# Mutating a nanobody against a neuropilin-1 CUB domain

The target is a CUB domain of rat neuropilin-1.

Target sequence: CGGTIKIENPGYLTSPGYPHSYHPSEKCEWLIQAPEPYQRIMINFNPHFDLEDRDCKYDYVEVIDGENEGGRLWGKFCGKIAPSPVVSSGPFLFIKFVSDYETHGAGFSIRYEIF

Starting nanobody, numbered sequentially along the chain: DVQLVESGGGLVQAGGSLRVSCAASGRTLDDYLVGWFRQAPGKEREFVAAIDGSDDSTYYADSVKGRFTISRDSAKNTVYLQMNSLKPEDTAVYYCAAVRVTYDEDTDGLVQDLYWGQGTQVTVSS

A model of the two together, with the target as the first chain:
């Protein structure tokens, strides 16, 4: 799981195993990159979203505006309510998914596109 | 709050022209990046064109370059999409969206305003 996504067309990324139970002990990192430096990235979460909610300490998805973990945090999400749409401030969006060895839930799906 | 209302859709013959409008109320679009998107039946929404309210820079999807022109009228707080040389493939519901993303130094966080219109139908007959 993870890797660099250079957007040519709208696409999807998911927690491993989505929409069936997400996999335990995952650490997935995606860099979403727009083709041009003045473009922005929009993401939308599928409403079928479920990460175990323990204050997002163990199972979570992070959305970061930037090239890596050092960017500006949009949010850290878990629970059963899908996050609102996110539009990046620049041509990069960094997504991190972490799960522990005990997992319950469908996971998540993100649709990405140019804005 | 910003409310966006699209208008100007309709039925047009292939090769024809149509202009759709995105009128905003509540707040000026001068600080927003305004985009047009479209969704054809059974297909996913796709980007069409955008204009940056701060400097009037324009951006177009490859499929519409040379045929479509985005513009704005700040006095009317309205963004236009002039669609020329229309093809049946341009048939879709056209949506406008407005976004502003700013960094707040006091909270060290990002603030987003994102609004969508309800869409206007464009149908191009062969």
């Amino acid at each position: 799981c993870g890797g660099t996504i250079k957007i040519e067309n709208p696409g999807y990324l998911t927690s491993p195993g989505y929409p069936h139970s997400y996999h335990p002990s995952e650490k997935c990192e995606w860099l979403i990159q727009a083709p041009e430096p003045y473009q922005r990235i929009m993401i939308n979460f599928n409403p079928h979203f479920d990460l175990e909610d323990r204050d997002c300490k163990y199972d979570y998805v992070e959305v970061i505006d930037g090239e890596n973990e050092g960017g500006r945090l949009w949010g850290k999400f878990c629970g059963k309510i899908a996050p609102s749409p996110v539009v990046s401030s620049g041509p990069f969006l960094f997504i991190k998914f972490v799960s522990d060895y005990e997992t319950h839930g469908a996971g998540f799906s993100i649709r990405y596109e140019i804005f | 709050d910003v409310q966006l209302v699209e208008s100007g859709g309709g039925l047009v013959q292939a090769g024809g022209s149509l202009r759709v409008s995105c009128a905003a109320s509540g707040r000026t679009l001068d600080d927003y990046l305004v985009g047009w998107f479209r969704q054809a039946p059974g297909k996913e929404r796709e980007f069409v064109a955008a204009i940056d309210g701060s400097d009037d820079s324009t951006y177009y999807a490859d499929s519409v370059k040379g045929r479509f022109t985005i513009s704005r009228d700040s006095a009317k707080n309205t963004v236009y999409l002039q669609m020329n040389s229309l093809k049946p493939e341009d048939t879709a519901v056209y949506y406008c969206a407005a976004v502003r993303v700013t960094y707040d130094e006091d909270t060290d966080g990002l603030v987003q305003d994102l609004y969508w219109g309800q869409g206007t139908q464009v149908t191009v007959s062969s």

Every structure and outcome here comes from a prediction model, with no binding measured in the lab.

## Step 1: Asp108 to Gly

The first mutation removes the acidic side chain of binder Asp108, a CDR3 residue with no lasting contact to the target. The predicted effect is neutral, and the starting design remains the incumbent, the best design so far. Gly108 also stays clear of the target, so there is probably little to lose here.

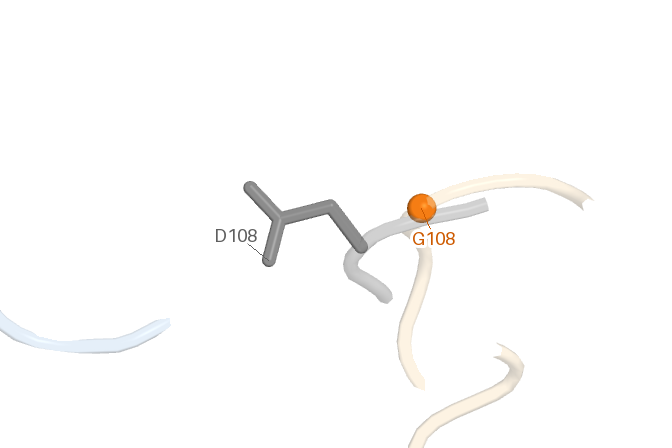
Asp108 to Gly, with the old side chain gray and the new one orange; target residues, blue in other close-ups, are too distant to be drawn. Here and below, any dashes link polar atoms that lie close in one sampled model; the text counts only contacts that most of the models share.

## Step 2: Gly35 to Tyr

Gly35, in the binder's CDR1, just grazes target Phe115. With tyrosine in its place, the modelled interface deteriorates sharply, and the mutation is dropped. The nanobody can no longer be placed on the target with confidence. A likely explanation is that a large ring cannot fit where glycine leaves room for Phe115.

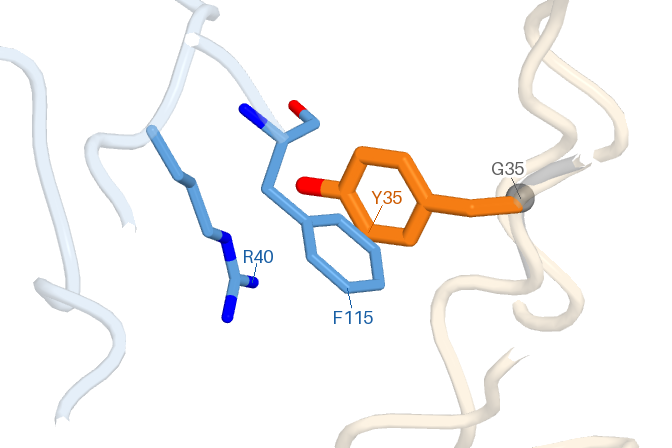
Gly35 to Tyr, laid onto the incumbent's pose, with target Arg40 and Phe115.

## Step 3: Leu33 to Arg, Ala97 to Gly, Tyr103 to Asp and Leu114 to Phe

In CDR1, Leu33 rests against target Arg40 and Phe115. In CDR3, Ala97 meets the same Phe115, Tyr103 lies against target Arg72, and Leu114 skims target Pro85, Val87 and Phe115. Changing all four has no net predicted effect, so the incumbent stays.

Arg33 hydrogen-bonds to the backbone of target Tyr38 and Phe115 but puts its positive charge beside Arg40, while Gly97 nearly loses touch with Phe115. Asp103 forms a salt bridge with Arg72, which also gains backbone hydrogen bonds from binder Asp108 and Gly109. Phe114 sits snugly against target Met42, Pro85, Val87 and Phe115. Gains and losses may be cancelling out.

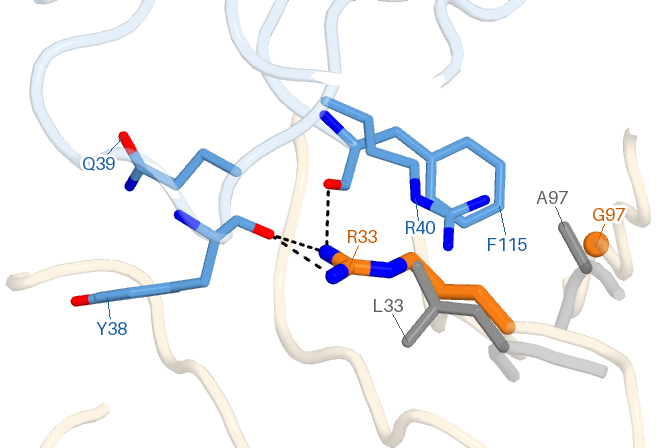
Leu33 to Arg and Ala97 to Gly, with target Tyr38, Gln39, Arg40 and Phe115.

## Step 4: Val101 to Gln

Val101 in CDR3 contacts target Trp74 and Ser89. The longer, polar glutamine is expected to bind about equally well and is not kept. It holds on to Trp74 but loses Ser89, while binder Phe47 reaches target Ile114 and binder Asp52 forms a salt bridge with target Arg40. Either side chain appears able to cover the tryptophan.

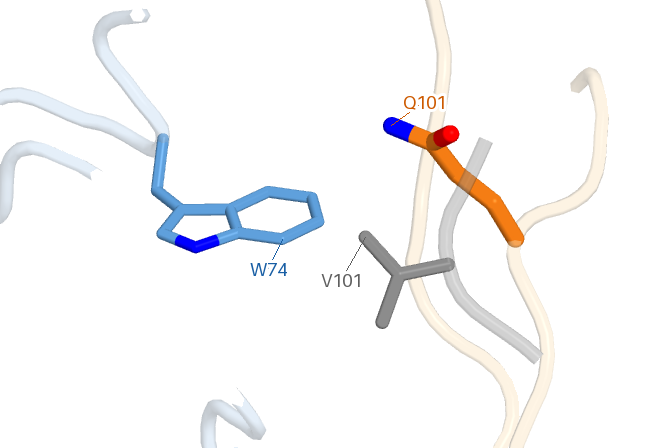
Val101 to Gln beside target Trp74, with the incumbent laid onto the variant's pose.

## Step 5: Gly35 to Leu

Binder Gly35, at the edge of target Phe115, now becomes leucine. The predicted effect is strongly negative, and glycine stays. As with tyrosine, no reliable binding position emerges. Since an aliphatic and an aromatic side chain fare alike, bulk is the probable problem.

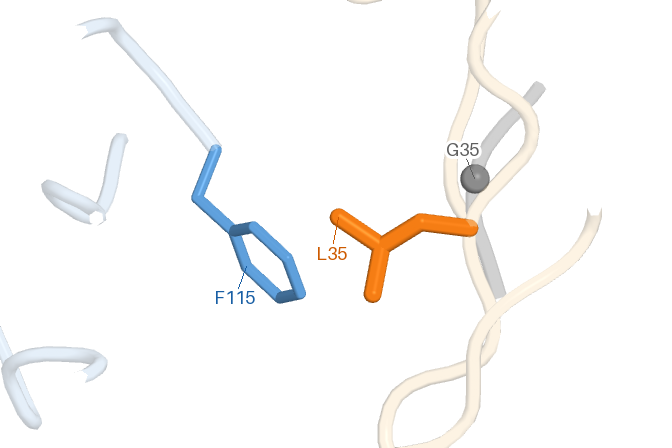
Gly35 to Leu, with target Phe115.

## Step 6: Tyr103 to Val

The ring of binder Tyr103, which lies against target Arg72, gives way to a small branched side chain. The modelled interface improves, making this variant the incumbent. Val103 still touches Arg72, and binder Asp108 now forms a salt bridge with that arginine. The smaller residue may let the two charges approach each other.

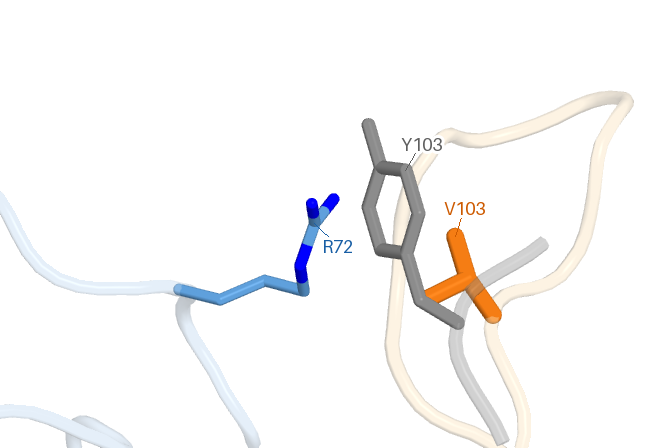
Tyr103 to Val, with target Arg72.

## Step 7: Gln112 to Phe

Gln112 in CDR3 nestles against target Trp74 and Val86 and hydrogen-bonds to the backbone of target Pro85 and Val87. The phenylalanine variant is expected to be a much weaker binder and is discarded.

The ring contacts Trp74, Val86 and Val87, but it cannot replace the hydrogen bonds of the amide. Their loss probably explains the drop: even a patch of hydrophobic residues has polar backbone groups that need partners.

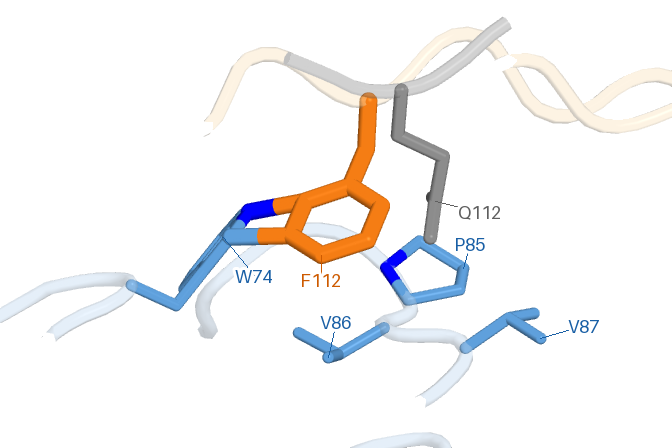
Gln112 to Phe, with target Trp74, Pro85, Val86 and Val87.

## Step 8: Leu114 to Tyr

Binder Leu114 makes only glancing contact with target Pro85, Val87 and Phe115. Tyrosine here has a negative predicted effect, and the incumbent stands. The new ring lies against target Met42, Pro85 and Val87, but not Phe115. Its hydroxyl may be a poor match for these nonpolar surroundings.

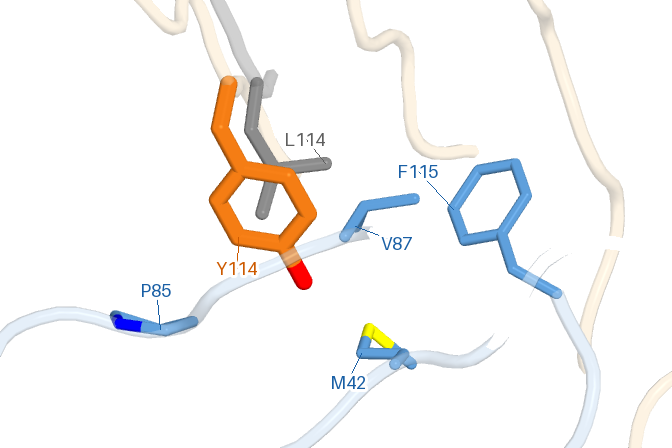
Leu114 to Tyr, with target Met42, Pro85, Val87 and Phe115.

## Step 9: Leu114 to Phe

The same loosely fitting Leu114 becomes phenylalanine. The modelled interface comes out about even, so leucine stays. Phe114 engages target Met42, Pro85, Val87 and Phe115, yet the fuller contact brings no clear benefit by itself. The comparison with step 8 does support the idea that tyrosine's hydroxyl is the liability.

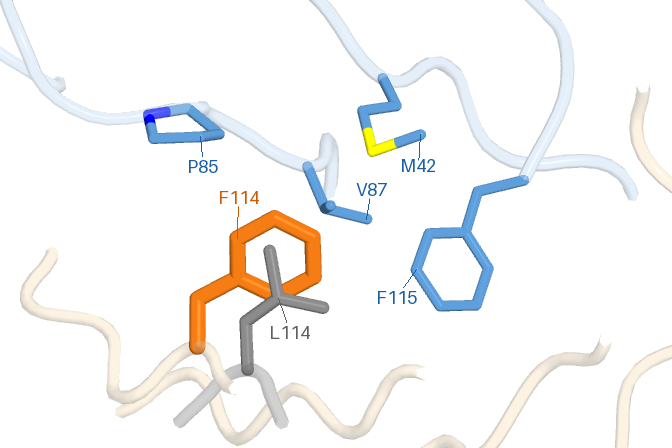
Leu114 to Phe, with target Met42, Pro85, Val87 and Phe115.

## Step 10: Leu33 to Tyr, Asp108 to Tyr, Leu110 to Tyr and Leu114 to Phe

Four binder residues turn aromatic. Beforehand, Leu33 touches target Arg40 and Phe115, and Asp108 holds target Arg72 through a salt bridge and a backbone hydrogen bond. Leu110 in CDR3 covers target Asp65, Arg72 and Trp74, while Leu114 skims its hydrophobic patch. The combined predicted effect is neutral, and none of the four is kept.

Tyr33 preserves the leucine's contacts. Tyr110 adds a hydrogen bond to Asp65 and reaches target Leu73, and Phe114 meets target Met42, Pro85 and Phe115. However, Tyr108 only brushes Arg72, and binder Glu44 no longer rests against target Tyr12. The new contacts may simply offset the lost ones.

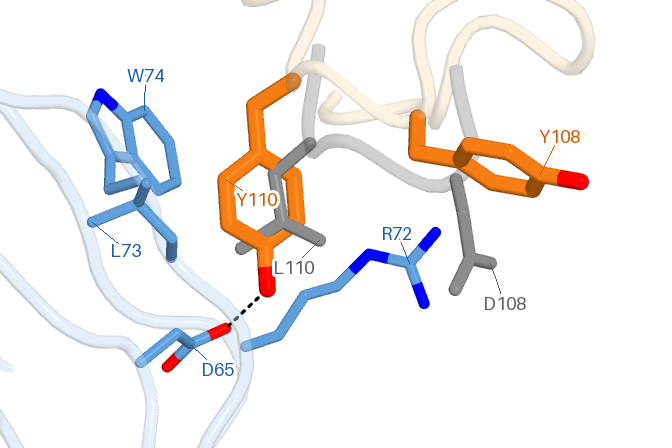
Leu110 to Tyr and Asp108 to Tyr, with target Asp65, Arg72, Leu73 and Trp74.

## Step 11: Val34 to Thr, Val103 to Tyr, Gly109 to Arg and Leu114 to Phe

Val34 in CDR1 and Gly109 in CDR3 have no stable partner on the target. Binder Val103 touches target Arg72, and Leu114 still sits loosely by target Pro85, Val87 and Phe115. With these four mutated, the nanobody is expected to be a stronger binder. All four carry forward, which restores the original tyrosine at 103.

Thr34 grazes Phe115, Tyr103 lies against Arg72, and Phe114 fills out the patch of Met42, Pro85, Val87 and Phe115. Arg109 leans on target Leu73, whose backbone now hydrogen-bonds to that of binder Leu110. The Asp108 salt bridge disappears, so it is evidently dispensable here. The backbone pairing and closer packing may act together, but no single mutation can take the credit, and Phe114 alone is neutral.

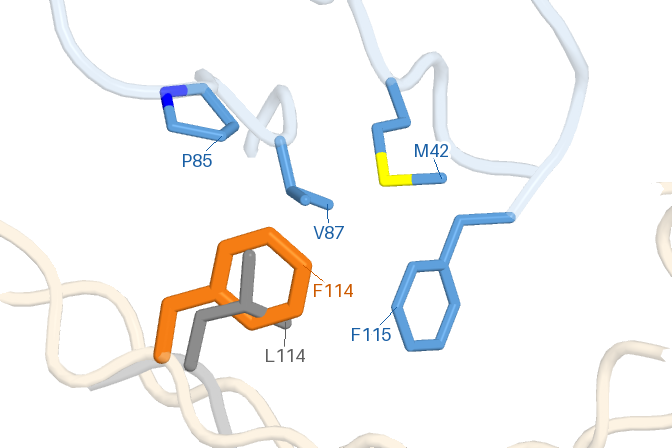
Leu114 to Phe in the combined variant, with target Met42, Pro85, Val87 and Phe115.

## Step 12: Arg109 to Phe

Binder Arg109, which leans on target Leu73, is exchanged for phenylalanine. The modelled interface deteriorates, so arginine is retained. Phe109 touches Leu73 too, and the contacts do not explain the difference. A flexible, charged side chain may suit this part of the loop better.

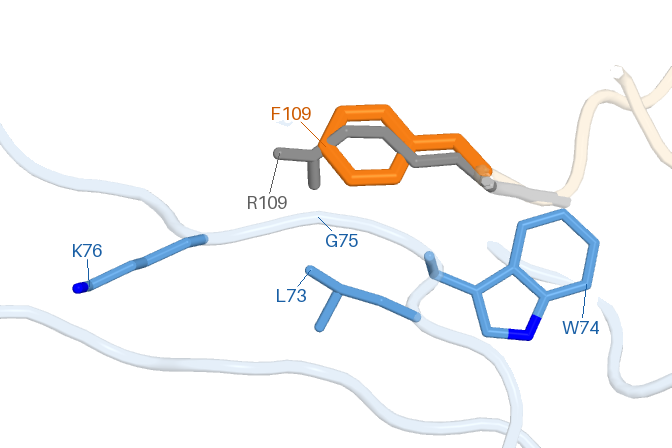
Arg109 to Phe, with target Leu73, Trp74, Gly75 and Lys76.

## Step 13: Val99 to Trp, Arg109 to Val, Leu110 to Lys and Val111 to Ile

These mutations all fall in CDR3. Val99 contacts target Val87 and Phe115, Arg109 meets target Leu73, and Val111 brushes target Trp74. Leu110 covers target Asp65, Arg72 and Trp74 while pairing with the Leu73 backbone. The predicted effect is large and negative, and the incumbent is unchanged.

The variant's placement is too uncertain to read contacts from. Tryptophan might crowd Phe115 and lysine might be repelled by Arg72, but the four effects cannot be separated.

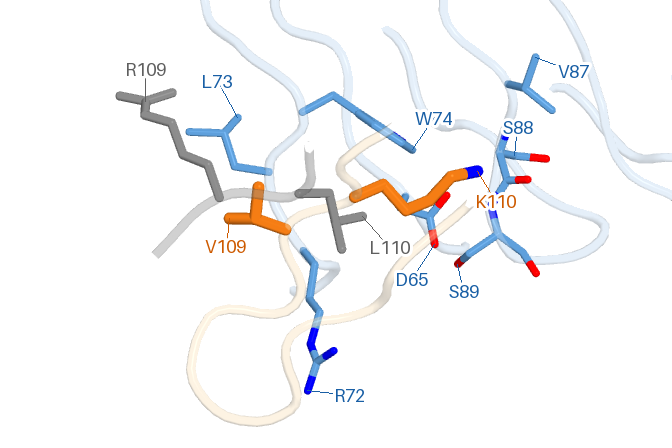
Leu110 to Lys and Arg109 to Val, laid onto the incumbent's pose, with target residues including Asp65, Arg72, Leu73 and Trp74.

## Step 14: Leu33 to Glu

Binder Leu33, next to target Arg40 and Phe115, becomes a negatively charged glutamate. The result is expected to be a far weaker binder, and leucine stays.

Although a salt bridge to Arg40 looks possible on paper, no dependable complex is predicted. Arginine and tyrosine are tolerated here alongside other mutations, so the trouble may lie specifically in burying a carboxylate against Phe115.

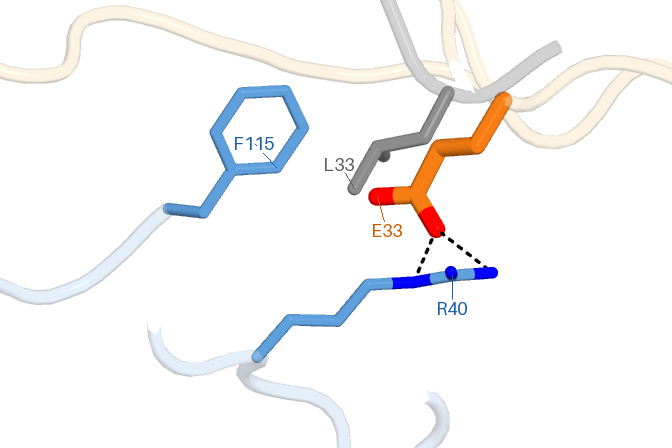
Leu33 to Glu, with target Arg40 and Phe115.

## Step 15: Tyr32 to Trp

Tyr32 in CDR1 has no persistent contact with the target. With tryptophan there, the modelled interface improves, and the variant becomes the incumbent.

Trp32 makes no steady contact either. The gains appear at Tyr59 in CDR2, which now hydrogen-bonds to the backbone of target Arg40 and touches target Ile114. The effect is presumably indirect, perhaps through a shift in the neighboring loops.

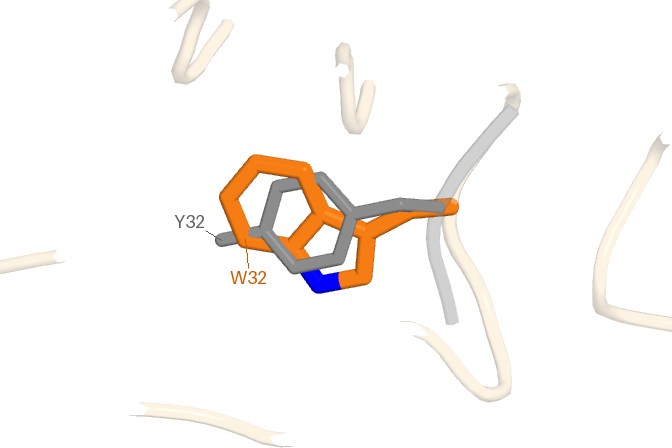
Tyr32 to Trp, with no target residue near enough to be drawn.

## What the predictions favor

The best design overall is the one from step 15, which has a confidently modelled interface and is expected to be a much stronger binder than the start. It carries Tyr32 to Trp, Val34 to Thr, Gly109 to Arg and Leu114 to Phe.

Final nanobody: DVQLVESGGGLVQAGGSLRVSCAASGRTLDDWLTGWFRQAPGKEREFVAAIDGSDDSTYYADSVKGRFTISRDSAKNTVYLQMNSLKPEDTAVYYCAAVRVTYDEDTDRLVQDFYWGQGTQVTVSS

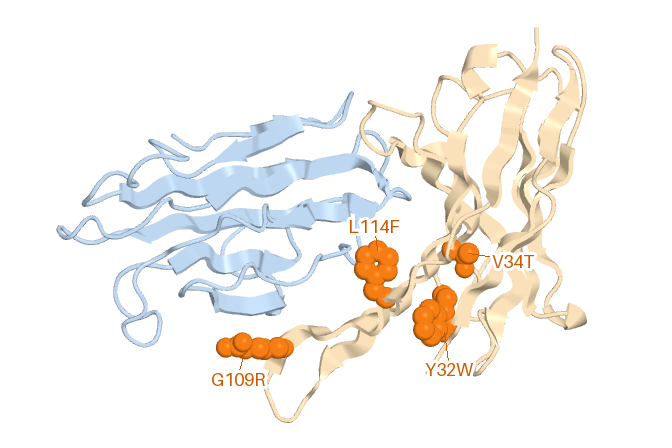
The final complex, with the target pale blue, the binder pale orange and side chains that differ from the start as orange spheres.

The predictions favor a largely hydrophobic enclosure for target Phe115, built from binder Leu33, Phe37, Phe47, Ala50, Tyr59, Ala97, Val99 and Phe114, with glycine at 35 apparently leaving room. Binder Phe37, Phe114 and Trp116 also cover target Met42. Salt bridges complement this core, joining binder Glu44, Arg45 and Asp52 to target Arg111, Glu113 and Arg40, respectively.

In CDR3, they favor glutamine at 112 to hydrogen-bond with the target backbone, and leucine at 110 to cover target Trp74 and pair with Leu73. Arginine is preferred over phenylalanine at 109, while positions 101, 103 and 108 are more forgiving. In CDR1, tryptophan is preferred over tyrosine at 32, even without direct contact.

The choices predicted to weaken binding most are bulk at 35, glutamate at 33 and phenylalanine at 112, along with the combined CDR3 changes of step 13. At 114, the predictions favor a fully nonpolar leucine or phenylalanine over tyrosine.